Nanobody mutations against ribosome-binding factor A

The target was ribosome-binding factor A from an Elusimicrobiota bacterium, a protein of a family that helps the small ribosomal subunit mature. The site examined took in helices from both ends of the chain, a short strand and nearby loops.

Target sequence: MLSNCREIMKTSPYTRAQRIKSLLHREIAKLLYSMKDPRATNVTITEVKLSADLRDATVYYTVYDKNSLEQVKQMFESSKGYIRSKIAEKLALKHAIQLHFVFDKFLERSTNVLFILDKIKNEKDKR

Starting nanobody: QVQLVESGGGLVQAGDSLRVSCAGSGFTFSDTSMGWFRQAPGKEREFVASISRRGGTKYADSVRGRFTISRDNAESMMYLQMNSLKPEDTAVYYCAALILGGGSSPAGPGIFYWGQGTQVTVSS

Co-folded model of the target and the binder:
Amino acid sequence: MLSNCREIMKTSPYTRAQRIKSLLHREIAKLLYSMKDPRATNVTITEVKLSADLRDATVYYTVYDKNSLEQVKQMFESSKGYIRSKIAEKLALKHAIQLHFVFDKFLERSTNVLFILDKIKNEKDKR
Amino acid sequence: QVQLVESGGGLVQAGDSLRVSCAGSGFTFSDTSMGWFRQAPGKEREFVASISRRGGTKYADSVRGRFTISRDNAESMMYLQMNSLKPEDTAVYYCAALILGGGSSPAGPGIFYWGQGTQVTVSS
Repeated sequence: MLSNCREIMKTSPYTRAQRIKSLLHREIAKLLYSMKDPRATNVTITEVKLSADLRDATVYYTVYDKNSLEQVKQMFESSKGYIRSKIAEKLALKHAIQLHFVFDKFLERSTNVLFILDKIKNEKDKR
Repeated sequence: QVQLVESGGGLVQAGDSLRVSCAGSGFTFSDTSMGWFRQAPGKEREFVASISRRGGTKYADSVRGRFTISRDNAESMMYLQMNSLKPEDTAVYYCAALILGGGSSPAGPGIFYWGQGTQVTVSS
């Protein structure tokens, strides 16, 4: 398997699409952190799916506290244009990728196990 | 770049044992909580086992007593030893890691990374 990034982008199924998906995954989470919006406090990005034409990305997320889910949805609705613009700037893409934020209802309980495990140990240590 | 690569899946008979492995790279392995999830055809991906940074473990009720999760931070490896396998354990097994923000802080978004999965098939 080729280890040359330029060669990989031209000739392998580890393609531009997978590279963009990986960058979106990391950069969206970083941007949410830098926004310092209290509604994003316990959001976890669980998966990013990129369309075949590279113009749409579905960003799946969970929240630690389900009571805050509606506030998180409102945050994404009010901020999605800003987030898209900042991501397009950081990725230097010819076309801005349309972002669709979707609550990950299938993984919500499963992913919370890892999140809760760390929180429970930290609370015990404080006692 | 964060990568999680599973290996060790295969076809076994009911009652057999199998060990699956997850190699992690591109992040500080010892600072992350990790886990195993599985997805059977036509079903939702479900939690199997988790292991914290300090080695604390949790298991789904359906695998408790049969499966053992472990980690080797020096080799950046996580393992799932699966004993007494049943046909209902047939699934794609995914390695997962929770990185940054969500692992140690109440105040930041987390990033949940997935491997590509390894197929485990248990014939009756």

Residues were numbered sequentially along each chain, without an antibody numbering scheme, and every mutation was in the binder. All structures and outcomes were computed predictions, and none was confirmed by experiment. Each mutant was built on and compared with the baseline, the best design up to that point. The starting nanobody had no reliably predicted position on the target.

R54G, in CDR2, performed about the same as the baseline in silico and was not kept. It removed a long, positively charged side chain, but neither version docked convincingly, so no contacts could be compared.

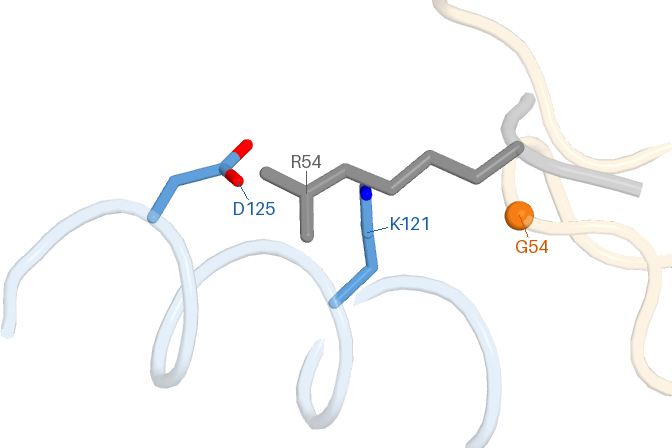
R54G near target K121 and D125, with the old side chain in gray, the new one in orange and target residues in blue. Only one of the repeated predictions is pictured each time, with dashes for its possible hydrogen bonds; the description keeps to bonds found in a majority of the models.

F112N, in CDR3, underperformed and was dropped. A large aromatic residue became a small polar one, but with the placement still uncertain, contacts could not explain the loss.

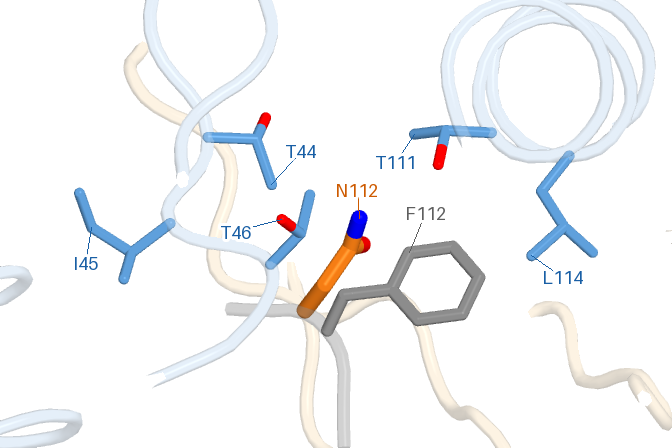
F112N with target T44, I45, T46, T111 and L114.

G56R in CDR2 and L100F in CDR3 together outperformed the baseline in silico, and both were carried forward. The nanobody now took a definite position, in which its F100 lay against target F115 and D118 while its R56 only grazed target L117. Packing between two phenylalanines was a plausible source of the gain, though neither mutation was tested alone.

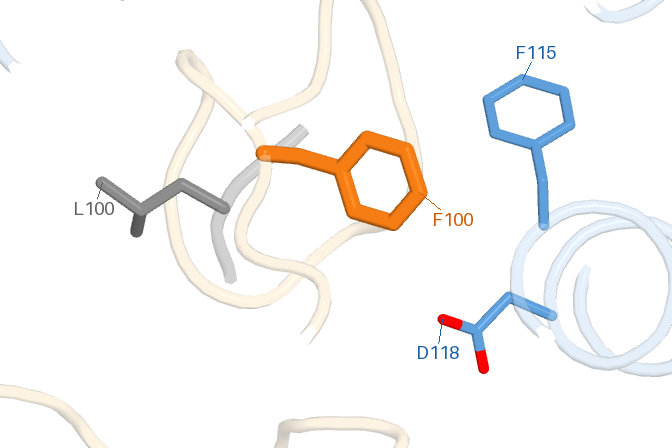
L100F beside target F115 and D118.

The CDR3 mutant P106V came out roughly level, leaving the baseline unchanged. Valine rested on target D118 just as proline had, suggesting that this contact did not need the proline ring.

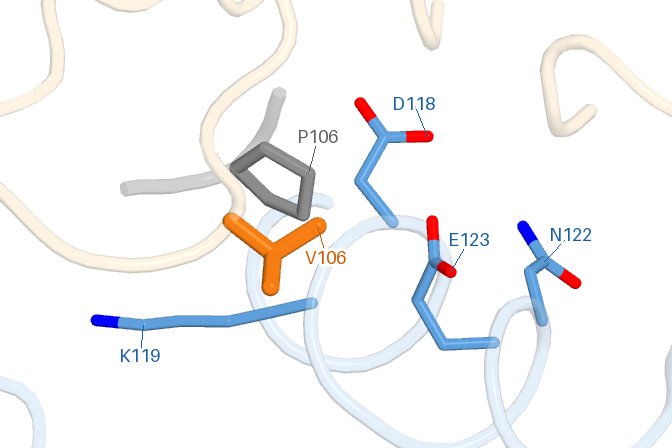
P106V with target D118, K119, N122 and E123.

S52D, in CDR2, made little difference and was not kept. Aspartate met target L117 as serine had, and a negative charge has little to offer a leucine. Framework W114 also gained a contact with target L107, without evident benefit.

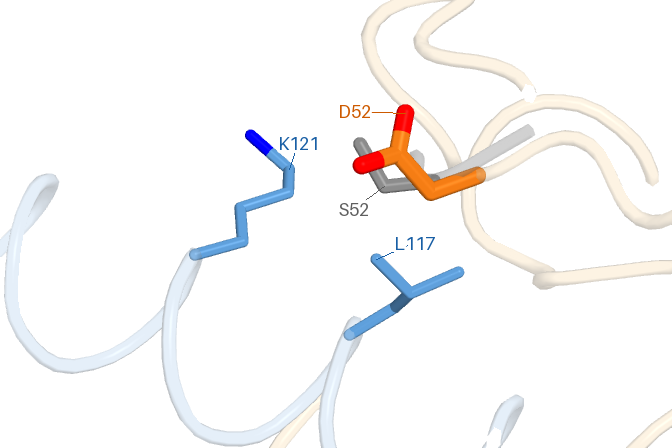
S52D near target L117 and K121.

With S33L in CDR1 and G108P in CDR3, the mutant underperformed by a wide margin and was discarded. Binder S33 had hydrogen-bonded to target D118, and binder G108 had brushed target Y33, A40 and T41. Afterwards the nanobody could no longer be placed reliably. Leucine lacks serine's hydroxyl and proline restricts a backbone that glycine leaves flexible, so either could have been responsible.

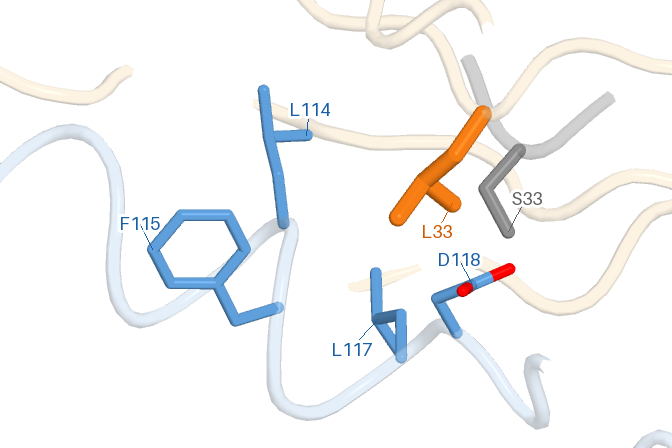
S33L with target L114, F115, L117 and D118.

S52Y, in CDR2, roughly matched the baseline and was not adopted. Tyrosine kept serine's contact with target L117, reached target K121 and hydrogen-bonded to the target backbone at L117 and D118. Binder P106 meanwhile lost its packing on target D118, which may have offset the additions.

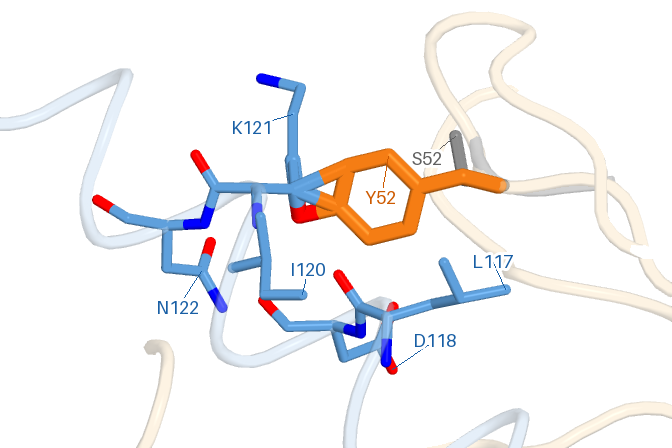
S52Y among target L117, D118, I120, K121 and N122.

L98A, in CDR3, underperformed in silico, so leucine stayed. It had nestled against target L114 and F115, whereas the alanine mutant had no dependable pose. A lone methyl group was probably too small to cover that hydrophobic patch.

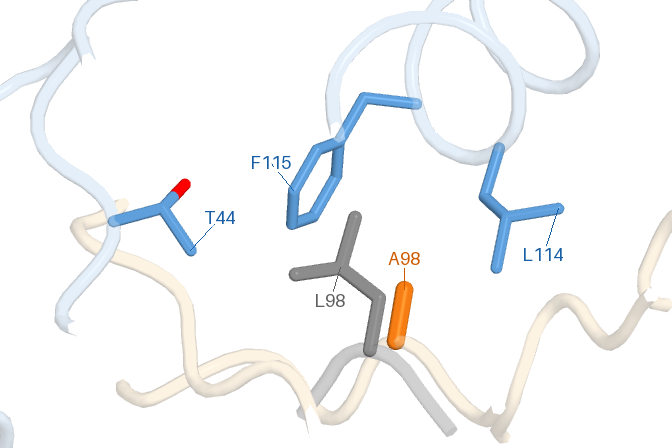
L98A with target T44, L114 and F115.

G101V, in CDR3, outperformed the baseline and became part of it. Glycine had only skimmed target A29 and Y33, while valine packed against both and against target K30. Its branched, nonpolar side chain probably filled vacant space along this helix, apparently outweighing the loss of packing between binder P106 and target D118.

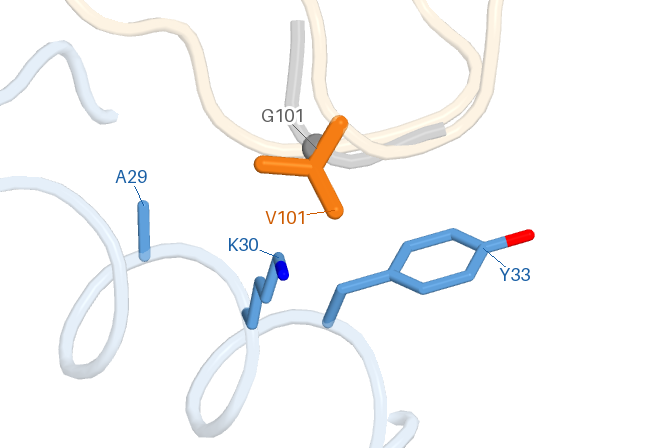
G101V beside target A29, K30 and Y33.

The CDR3 pair I111P and F112Y underperformed heavily and was dropped. Binder I111 had lain against target H25 and A29. Binder F112 had packed on target T46, T111 and L114, while its backbone hydrogen-bonded to target H25 and the backbone of target I45. The mutant had no trustworthy placement. Proline fits poorly into paired strands and may have disturbed these bonds, but this mutant alone could not separate the two changes.

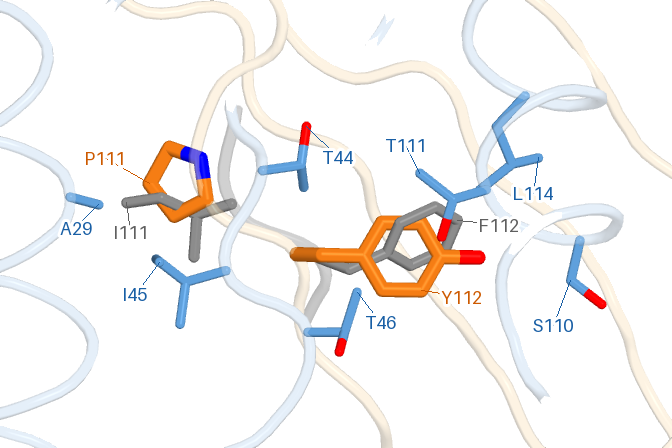
I111P and F112Y with target A29, T44, I45, T46, T111 and L114.

D31N in CDR1 with R54K in CDR2 left performance about the same, and neither was kept. Binder position 31 had no lasting contact in either form. Lysine did not maintain the salt bridge from binder R54 to target D125, and framework F37 lost its packing on target L114, so both contacts seemed dispensable here.

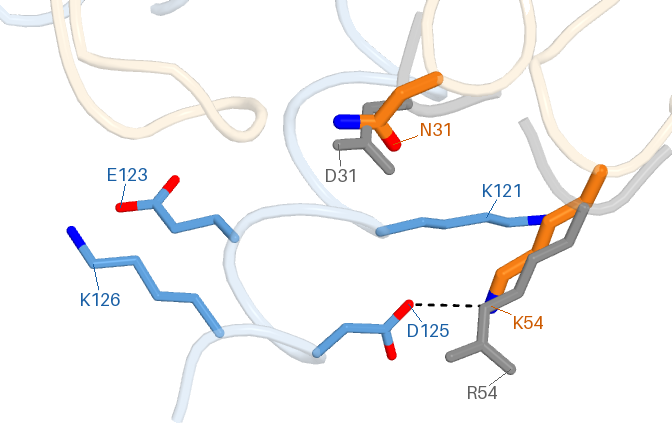
D31N and R54K with target K121, E123, D125 and K126.

S52L in CDR2 plus G110A in CDR3 ran about even with the baseline, which stood. Leucine packed on target L117, whereas serine in this baseline only grazed target K121. Alanine preserved glycine's hydrogen bonds to the backbone of target V43 and I45 and added a contact with target T44, while framework F37 came off target L114. The surviving backbone bonds may explain why the extra methyl group was tolerated.

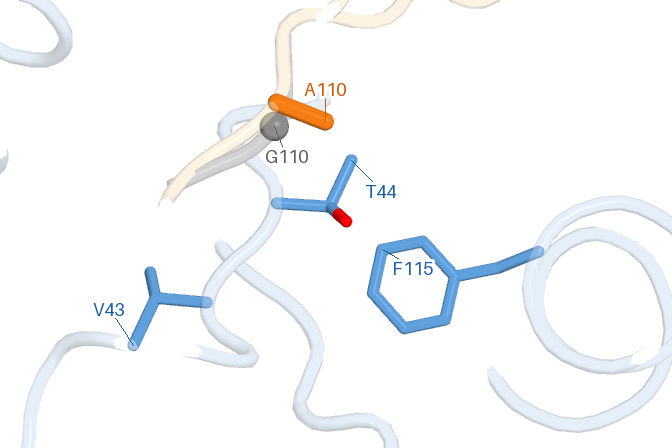
G110A near target V43, T44 and F115.

P106W and P109R, both in CDR3, greatly underperformed in silico and were discarded. Binder P106 had lightly touched target T41 and K119, and tryptophan now lay on target F115, D118 and K119. Arginine retained the contacts of binder P109 with target L32 and Y33, adding packing on target A40 and a hydrogen bond to its backbone. These richer contacts did not explain the result. Losing two loop-stiffening prolines, or placing a charge on a hydrophobic surface, may have been costly.

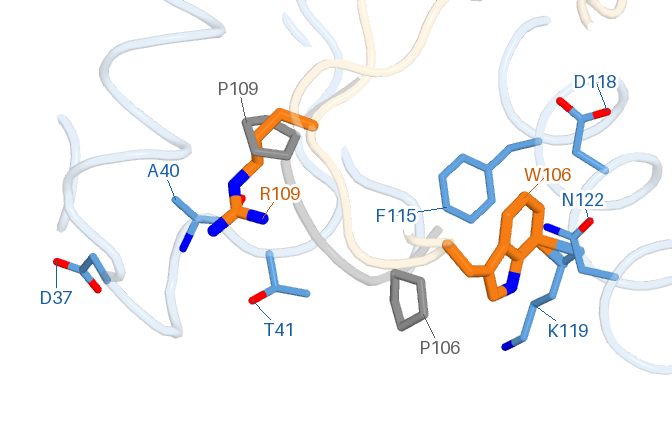
P106W and P109R with target A40, T41, F115, D118 and K119.

The mutant carrying R53Q in CDR2 and P109L in CDR3 underperformed and was set aside. Glutamine gave up arginine's salt bridge to target E123 for glancing contacts with target D118 and N122. Leucine sat on target A29 and L32 instead of L32 and Y33, and framework F37 lost its packing on target L114. The missing charge pair and the shifted packing were both plausible causes.

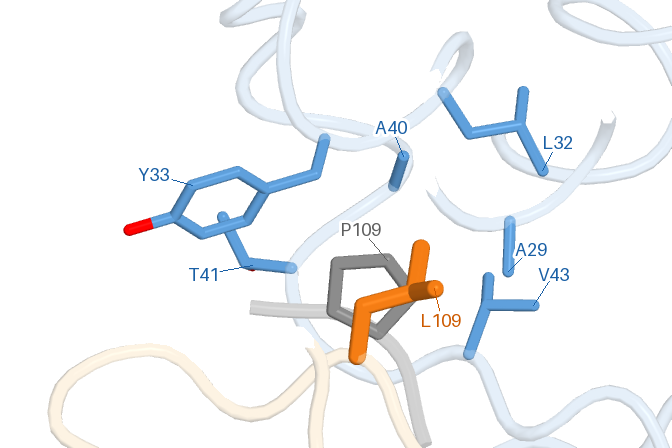
P109L among target A29, L32, Y33, A40, T41 and V43.

F112Y alone, in CDR3, performed on a par with the baseline and was not kept. Tyrosine retained phenylalanine's packing and backbone bonds, adding a contact with target T44 and a hydrogen bond to the backbone of target T111. Its neutrality implicated I111P, alone or in combination, in the earlier heavy loss.

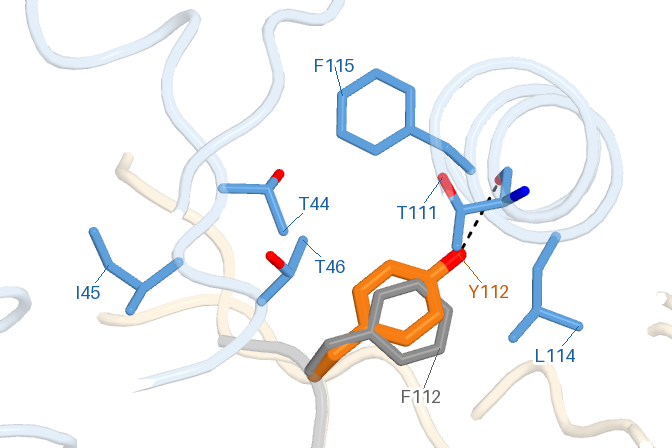
F112Y with target T44, I45, T46, T111, L114 and F115.

A107P and F112L, both in CDR3, outperformed the baseline in silico and were carried forward. Binder position 107 traded a faint contact with target Y33 for one with target K119. Binder L112 kept the backbone bonds to target H25 and I45 and the packing on target T46, but no longer packed on target T111 or L114. The contacts did not account for the gain. Proline may have steadied the loop, or leucine may have fitted more easily, but neither was tested separately.

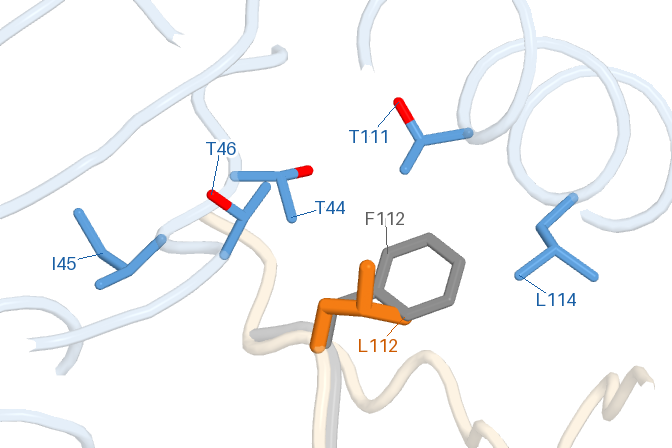
F112L beside target T44, I45, T46, T111 and L114.

L98R, in CDR3, underperformed severely and was not kept. Leucine had covered target L114 and F115. Arginine still met F115 and hydrogen-bonded to target T44 but left L114, and binder R54 lost its packing on target D125. Read alongside L98A, this suggested that the position needed both bulk and a nonpolar side chain.

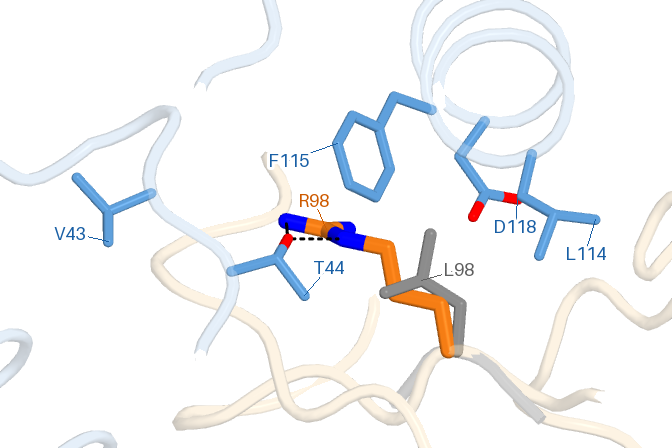
L98R with target V43, T44, L114, F115 and D118.

The best design carried G56R, L100F, G101V, A107P and F112L. It far outperformed the starting nanobody in silico, and its interface was predicted with confidence.

Final sequence: QVQLVESGGGLVQAGDSLRVSCAGSGFTFSDTSMGWFRQAPGKEREFVASISRRGRTKYADSVRGRFTISRDNAESMMYLQMNSLKPEDTAVYYCAALIFVGGSSPPGPGILYWGQGTQVTVSS

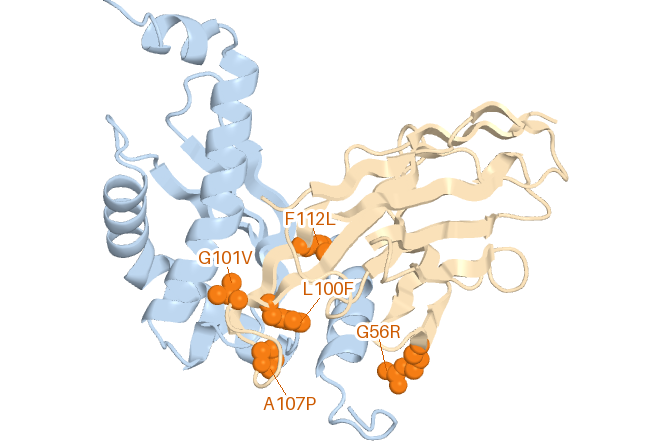
The whole final complex, with the target in pale blue, the binder in pale orange and side chains that differ from the start as orange spheres.

The predictions favored a CDR3 that paired its backbone with the target strand and laid nonpolar side chains on the surrounding helices. Binder positions 110 and 112 supplied the pairing with target V43 and I45. Glycine or alanine served at 110, and a sizeable hydrophobic residue at 112, with leucine in the best design. On one side, binder L98 and F100 covered target L114, F115 and D118. On the other, binder V101, P109 and I111 covered the target helix from H25 to Y33. Single mutations most directly supported leucine at 98 and valine at 101.

Around this core, binder S33 offered a hydrogen bond to target D118, and binder R54 formed an apparently optional salt bridge with target D125. Framework F37, F47 and W114 placed aromatic rings along the target helix from L107 to L114.

The predictions disfavored a small or charged residue at binder position 98, asparagine at 112 and probably proline at 111. Replacing binder S33, R53, G108 or P109 also looked risky, although that evidence came only from double mutants. Binder position 52 accepted varied side chains without benefit, and extra contacts alone were a poor guide to better predicted binding.